The target is an EthD domain-containing protein from bacteria.

Target sequence: MSIKTILGYDIVPGVSEEEYEAWLFDVHAPDLLANPHLDKIVFNKVLRPVTQASGGTADVPEGLTFYRIAEMYYADEEAYQRYLAWFDENPLPKDRGPGGRTAFRFYLVTESTTVTR

Starting minibinder sequence: GTVNPEEWPVDDLEELVNNARGSFETLSRLRPVSRVEVPVMKGGRLRVVTVSREDLARLEAELARLR

Predicted complex (target, then binder):
Amino acid sequence: MSIKTILGYDIVPGVSEEEYEAWLFDVHAPDLLANPHLDKIVFNKVLRPVTQASGGTADVPEGLTFYRIAEMYYADEEAYQRYLAWFDENPLPKDRGPGGRTAFRFYLVTESTTVTR
Amino acid sequence: GTVNPEEWPVDDLEELVNNARGSFETLSRLRPVSRVEVPVMKGGRLRVVTVSREDLARLEAELARLR
Repeated sequence: MSIKTILGYDIVPGVSEEEYEAWLFDVHAPDLLANPHLDKIVFNKVLRPVTQASGGTADVPEGLTFYRIAEMYYADEEAYQRYLAWFDENPLPKDRGPGGRTAFRFYLVTESTTVTR
Repeated sequence: GTVNPEEWPVDDLEELVNNARGSFETLSRLRPVSRVEVPVMKGGRLRVVTVSREDLARLEAELARLR
């Protein structure tokens, strides 16, 4: 059973979009992808929320808009647990991590079922 | 889960609290929630921590004391 984690976040006030993007793609993503148990990351930059059946965005609560939603892919539950445990032997320095940059909003561990044509 | 603040570097504990607060703020807009699961680096090691509202209140008080 495939595992996908889904994470929503904003940028901490005082950090520019340019600074955040440089850190995210040049530092953070490579650090995460060094973990052999992580299959793939997809970083989704939110273009607009849609709150109406017509496709409109009216009346979105402030706390439900996000700068990005990330999806992280794992082969199964065992791979996900090995992904978490891998950092015990490969700790990340504090200054390379999301602290001070990422305003975290949610983290969901999901079981994925894919349907294709 | 029970978080023991004495086992955490202060900066990591602050990150845990900030992440949990943000997650409660976000998810509570969708439906009532009593706990959240939060990723955080504890001494550079990734942990996914379950934080209840009671835990959050207790940890916020502890951070205020340590400040």

None of these binders was made or assayed; all structures and outcomes are computed predictions.

Binder P39, in the first strand, rests against target F104 and Y107. What does P39G do?

Prediction: Predicted affinity falls sharply, and the starting design remains the parent. No reliable bound pose emerges. Glycine probably costs both the ring's fit against two aromatics and its restraint on the backbone.

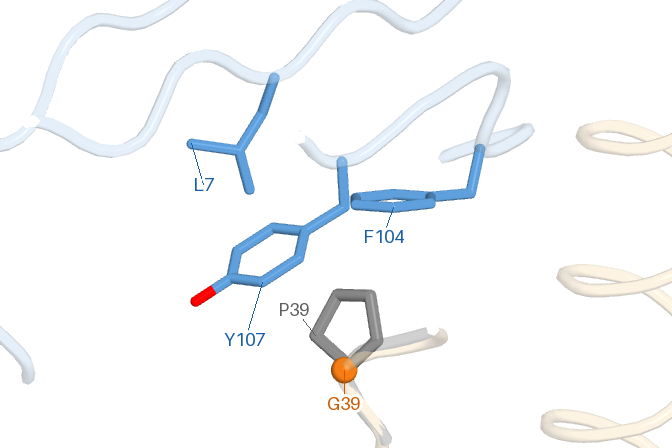
P39G near target L7, F104 and Y107, with the old side chain gray, the new orange and target residues blue. Each close-up shows one of several predicted models, with close polar atoms joined by dashes; only those that persist from model to model count as bonds in the text.

In the second strand, binder R47 forms a salt bridge with target D88. How does R47V fare?

Prediction: The variant is predicted to bind worse and is dropped. Its placement on the target is uncertain, but valine cannot pair with aspartate, a likely reason for the loss.

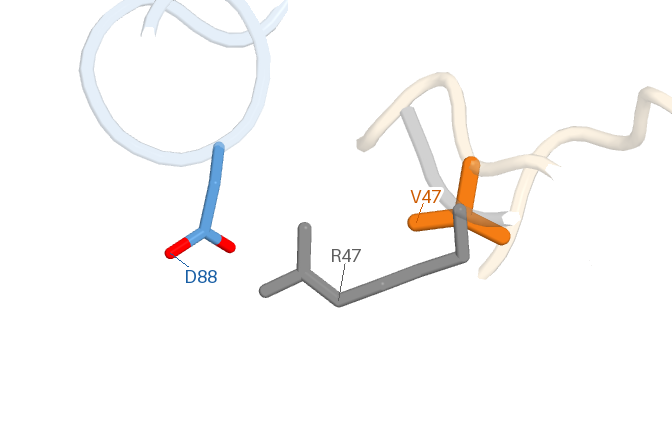
R47V with target D88.

Binder T26, in the first helix, touches target F66, R105 and F106 and hydrogen-bonds to the R105 backbone. What follows from T26I?

Prediction: The mutation is expected to hurt, so threonine stays. Isoleucine meets target L64, F66 and R105 but loses F106 and the hydrogen bond. Extra hydrophobic bulk apparently cannot replace the hydroxyl.

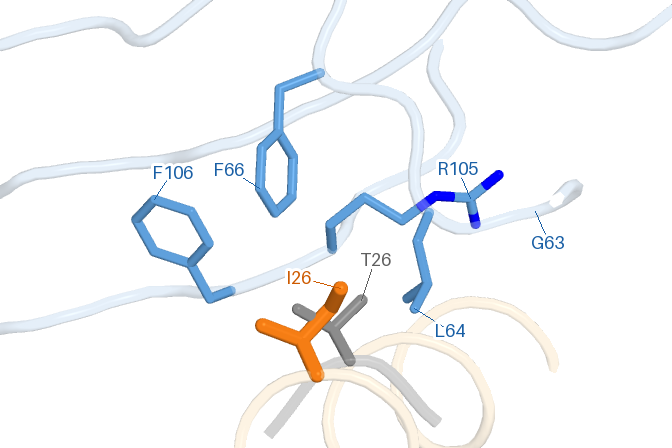
T26I among target G63, L64, F66, R105 and F106.

On the same helix, binder S23 grazes target F104, R105 and F106. What is the effect of S23Q?

Prediction: This variant ranks far lower and is discarded. It has no convincing bound arrangement, perhaps because glutamine is too long for the space between the helix and the target strand.

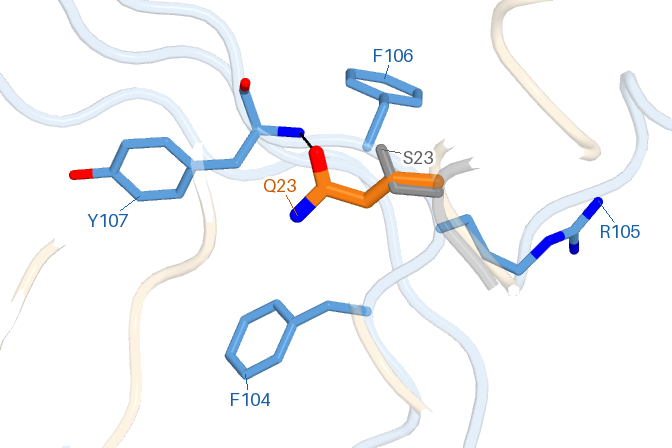
S23Q beside target F104, R105, F106 and Y107.

Binder D11, early in the first helix, makes only glancing contact with target K94. Does D11A matter?

Prediction: The variant is predicted to bind more weakly, and the parent stands. Alanine brushes K94 too, so contacts do not explain the result. Longer-range attraction between aspartate and lysine may contribute.

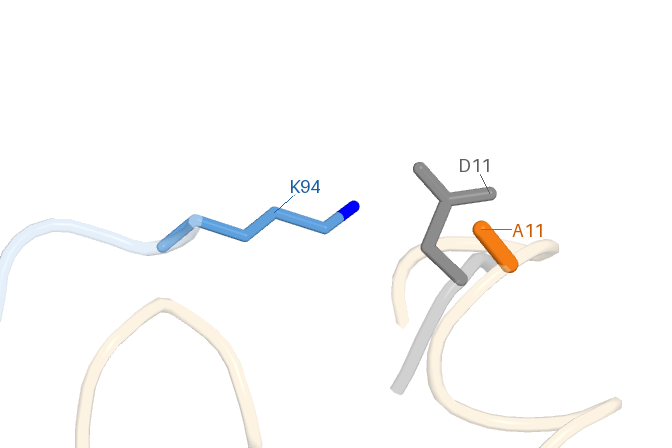
D11A with target K94.

Binder M41, in the first strand, lies against target F87 and L92. How does M41W compare?

Prediction: Predicted affinity rises, and this variant becomes the parent. Tryptophan keeps both contacts and adds target L32 and P98. Its broad ring probably fills this hydrophobic patch more completely.

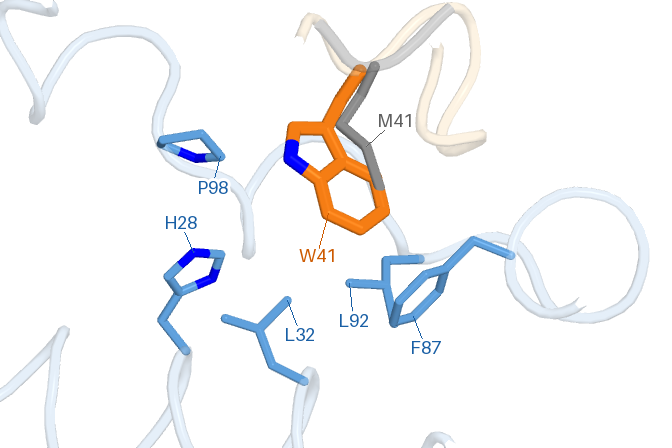
M41W among target H28, L32, F87, L92 and P98.

In the first helix, binder N18 skims target F104. What happens with N18D?

Prediction: Predicted affinity is essentially unchanged, and the mutation is not kept. Aspartate has no lasting target contact, while binder T26 gains packing against target R105. Position 18 seems peripheral.

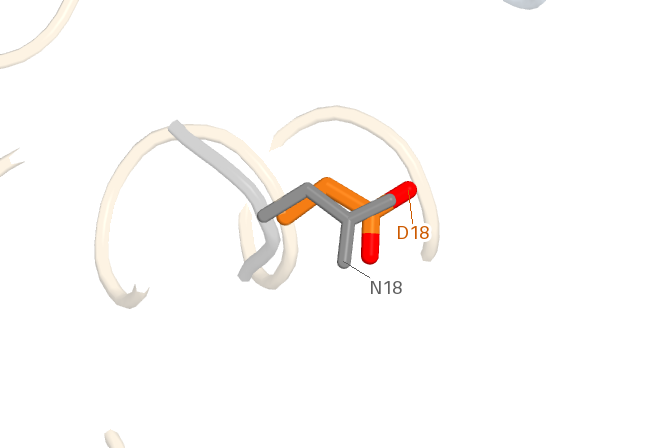
N18D, with no target residue close enough to draw.

Binder R45, in the second strand, lies along target D88 and P91 and, in this parent, forms a salt bridge with D88. What does R45A do?

Prediction: It is expected to hurt badly, so arginine stays. The binder cannot be placed with confidence. Alanine is presumably too short and nonpolar to engage D88.

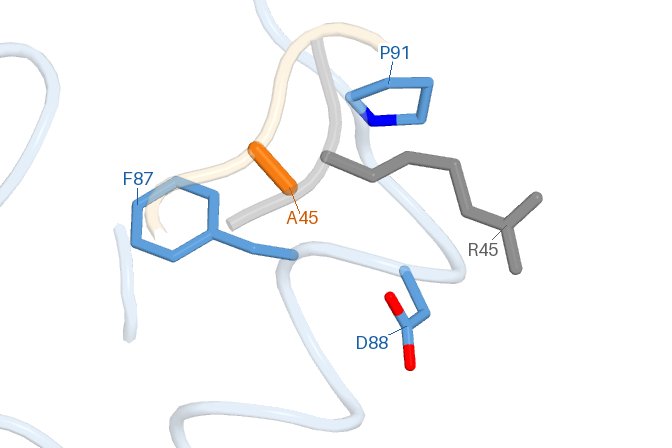
R45A near target F87, D88 and P91.

Binder G44, in the loop between the strands, makes a backbone-to-backbone hydrogen bond with target L92. How does G44V fare?

Prediction: The variant is predicted to bind far worse and is dropped. Valine touches target P91, but the L92 bond disappears, binder W41 loses target L32 and F87, and binder T26 trades packing on target F106 for R105. New hydrogen bonds from binder N19 and S23 to the target backbone do not compensate. The loop may need a shape that glycine adopts easily and valine resists.

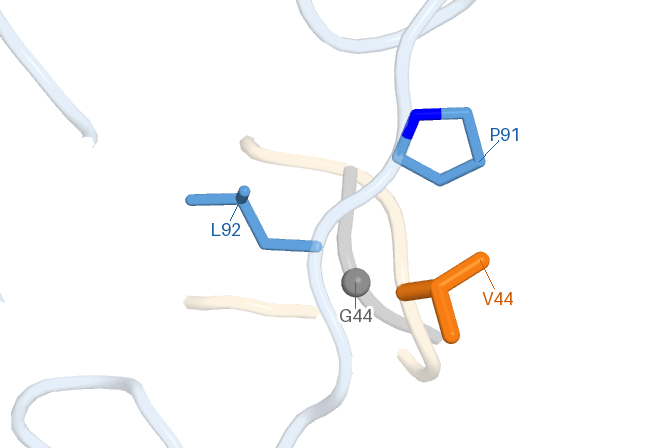
G44V beside target P91 and L92.

Binder E37, in the first strand, lightly touches target Y107, while binder R45 engages target D88 and P91. What comes of E37D/R45L?

Prediction: The pair ranks lower, leaving the parent in place. D37 still grazes Y107, and L45 retains both packing partners without the salt bridge. Losing that polar interaction is a plausible cause, though neither mutation is tested alone.

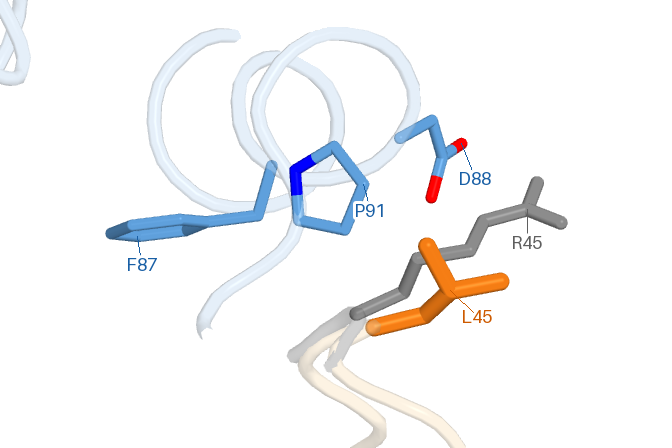
R45L with target F87, D88 and P91.

Binder R29, in the first helix, leans on target L64, and binder R31, in a loop, has no persistent target contact. What is the effect of R29A/R31G?

Prediction: This variant is predicted to bind better and takes over as parent. A29 still meets L64, G31 stays free of the target, and binder T26 gains a hydrogen bond to the backbone of target G63. The helix may settle more snugly against that target loop, but the credit cannot be divided between the mutations.

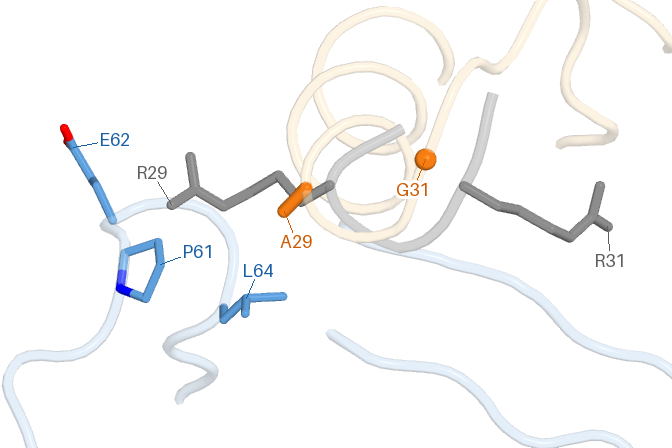
R29A/R31G near target P61, E62 and L64.

Binder R45 now touches target D88 and P91 and hydrogen-bonds to the D88 backbone. How does R45N compare?

Prediction: It ranks about level, and the parent keeps arginine. Asparagine contacts only D88. Alongside the alanine and leucine variants, this suggests that a polar side chain reaching D88 can suffice without a charge, although the parents differ.

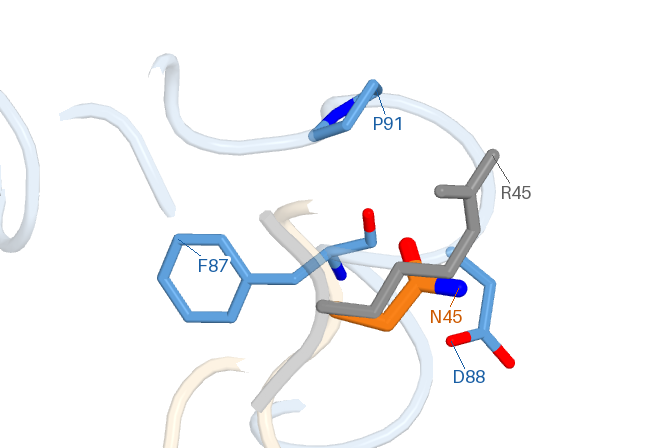
R45N beside target F87, D88 and P91.

Binder W41 sits among target L32, F87, L92 and P98. What happens with W41L?

Prediction: Predicted affinity falls, so tryptophan is retained. Leucine holds only L92; binder R45 picks up target F87, while binder T26 loses its bond to target G63. Like methionine, leucine probably covers too little of the patch.

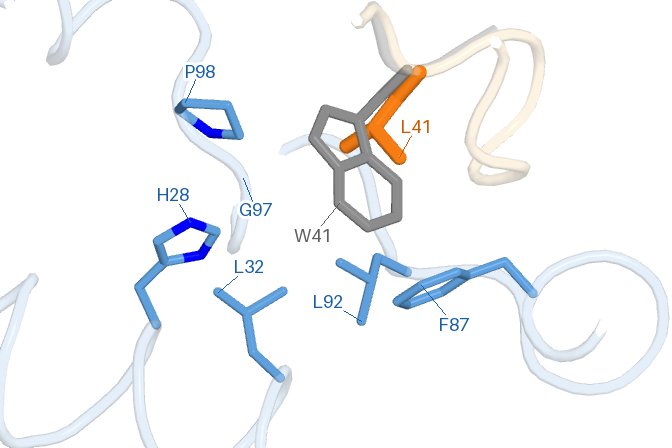
W41L among target H28, L32, F87, L92, G97 and P98.

Binder E25, in the first helix, brushes target G63, and binder G44 bonds to the backbone of target L92. What does E25R/G44I do?

Prediction: The variant is predicted to bind much more weakly and is set aside. No dependable pose is found. The G44V result makes another branched residue in that loop the likely cause, though E25R may contribute.

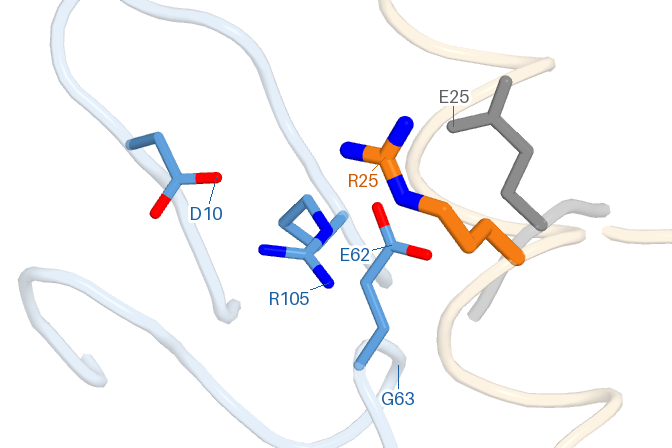
E25R near target D10, E62, G63 and R105.

Within the first helix, binder G22 makes faint contact with target F104 and R105. How does G22A fare?

Prediction: This variant is predicted to bind more tightly and becomes the parent. Alanine nestles against F104, although binder R45 loses its hydrogen bond to the backbone of target D88. The methyl group probably fills a small gap and may also steady the helix.

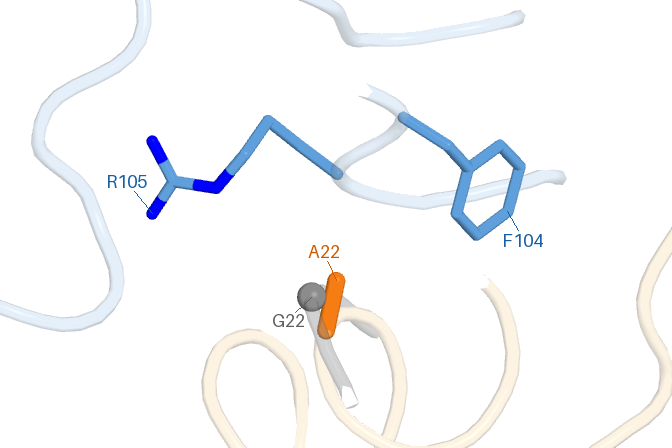
G22A beside target F104 and R105.

Binder N19, in the first helix, contacts target F104, and binder P39 meets target F104 and Y107. What follows from N19I/P39I?

Prediction: Predicted affinity falls steeply, and the parent stands. With no trustworthy pose, contacts offer no explanation. Both variants lacking P39 do poorly, suggesting that proline's shape matters beyond its hydrophobicity, but N19I could share the blame.

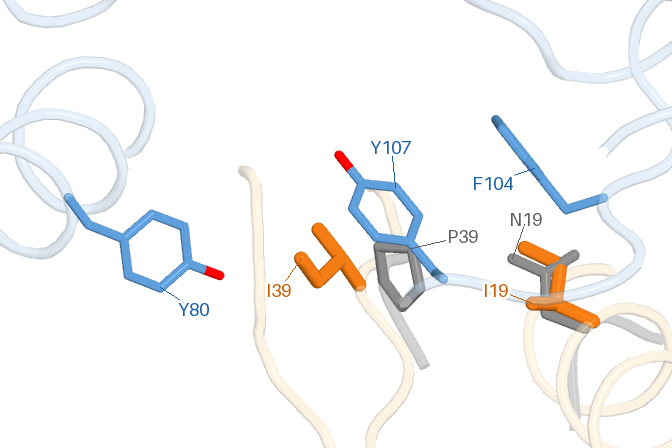
N19I/P39I with target Y80, F104 and Y107.

The best design overall carries G22A/R29A/R31G/M41W. It ranks far higher than the start, and its interface is predicted with confidence.

Final sequence: GTVNPEEWPVDDLEELVNNARASFETLSALGPVSRVEVPVWKGGRLRVVTVSREDLARLEAELARLR

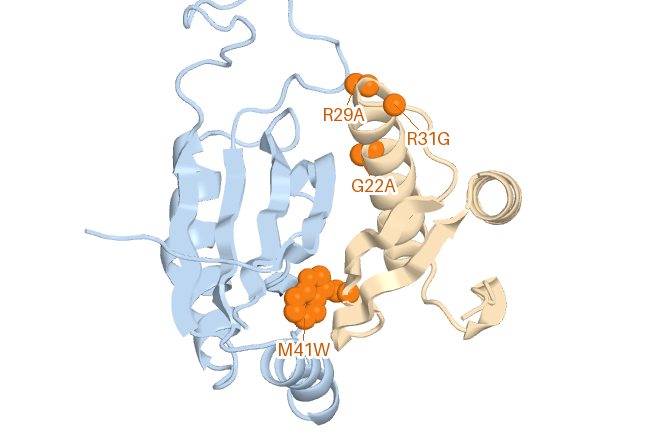
The final complex, with the target pale blue, the binder pale orange and side chains that differ from the start as orange spheres.

The predictions favor a binder that covers two hydrophobic areas of this target. At target L32, F87, L92 and P98, they prefer a large aromatic, tryptophan, at binder position 41. Around target F104 and Y107, they favor proline at binder position 39 and small helix residues, alanine at 22 and serine at 23. Binder L46 and V48 add modelled hydrophobic contacts around target L84, though neither is varied.

The favored polar contacts are a hydroxyl at binder position 26 for the target backbone, a positive side chain at 47 and a polar one at 45 for target D88, and the backbone bond from glycine at 44 to target L92. Acidic binder residues near target K94 also seem useful, as does the pairing of binder A29 and G31. The predictions argue against branched residues at binder position 44, a long side chain at 23, replacing P39, shrinking W41, or putting nonpolar side chains at 26, 45 or 47.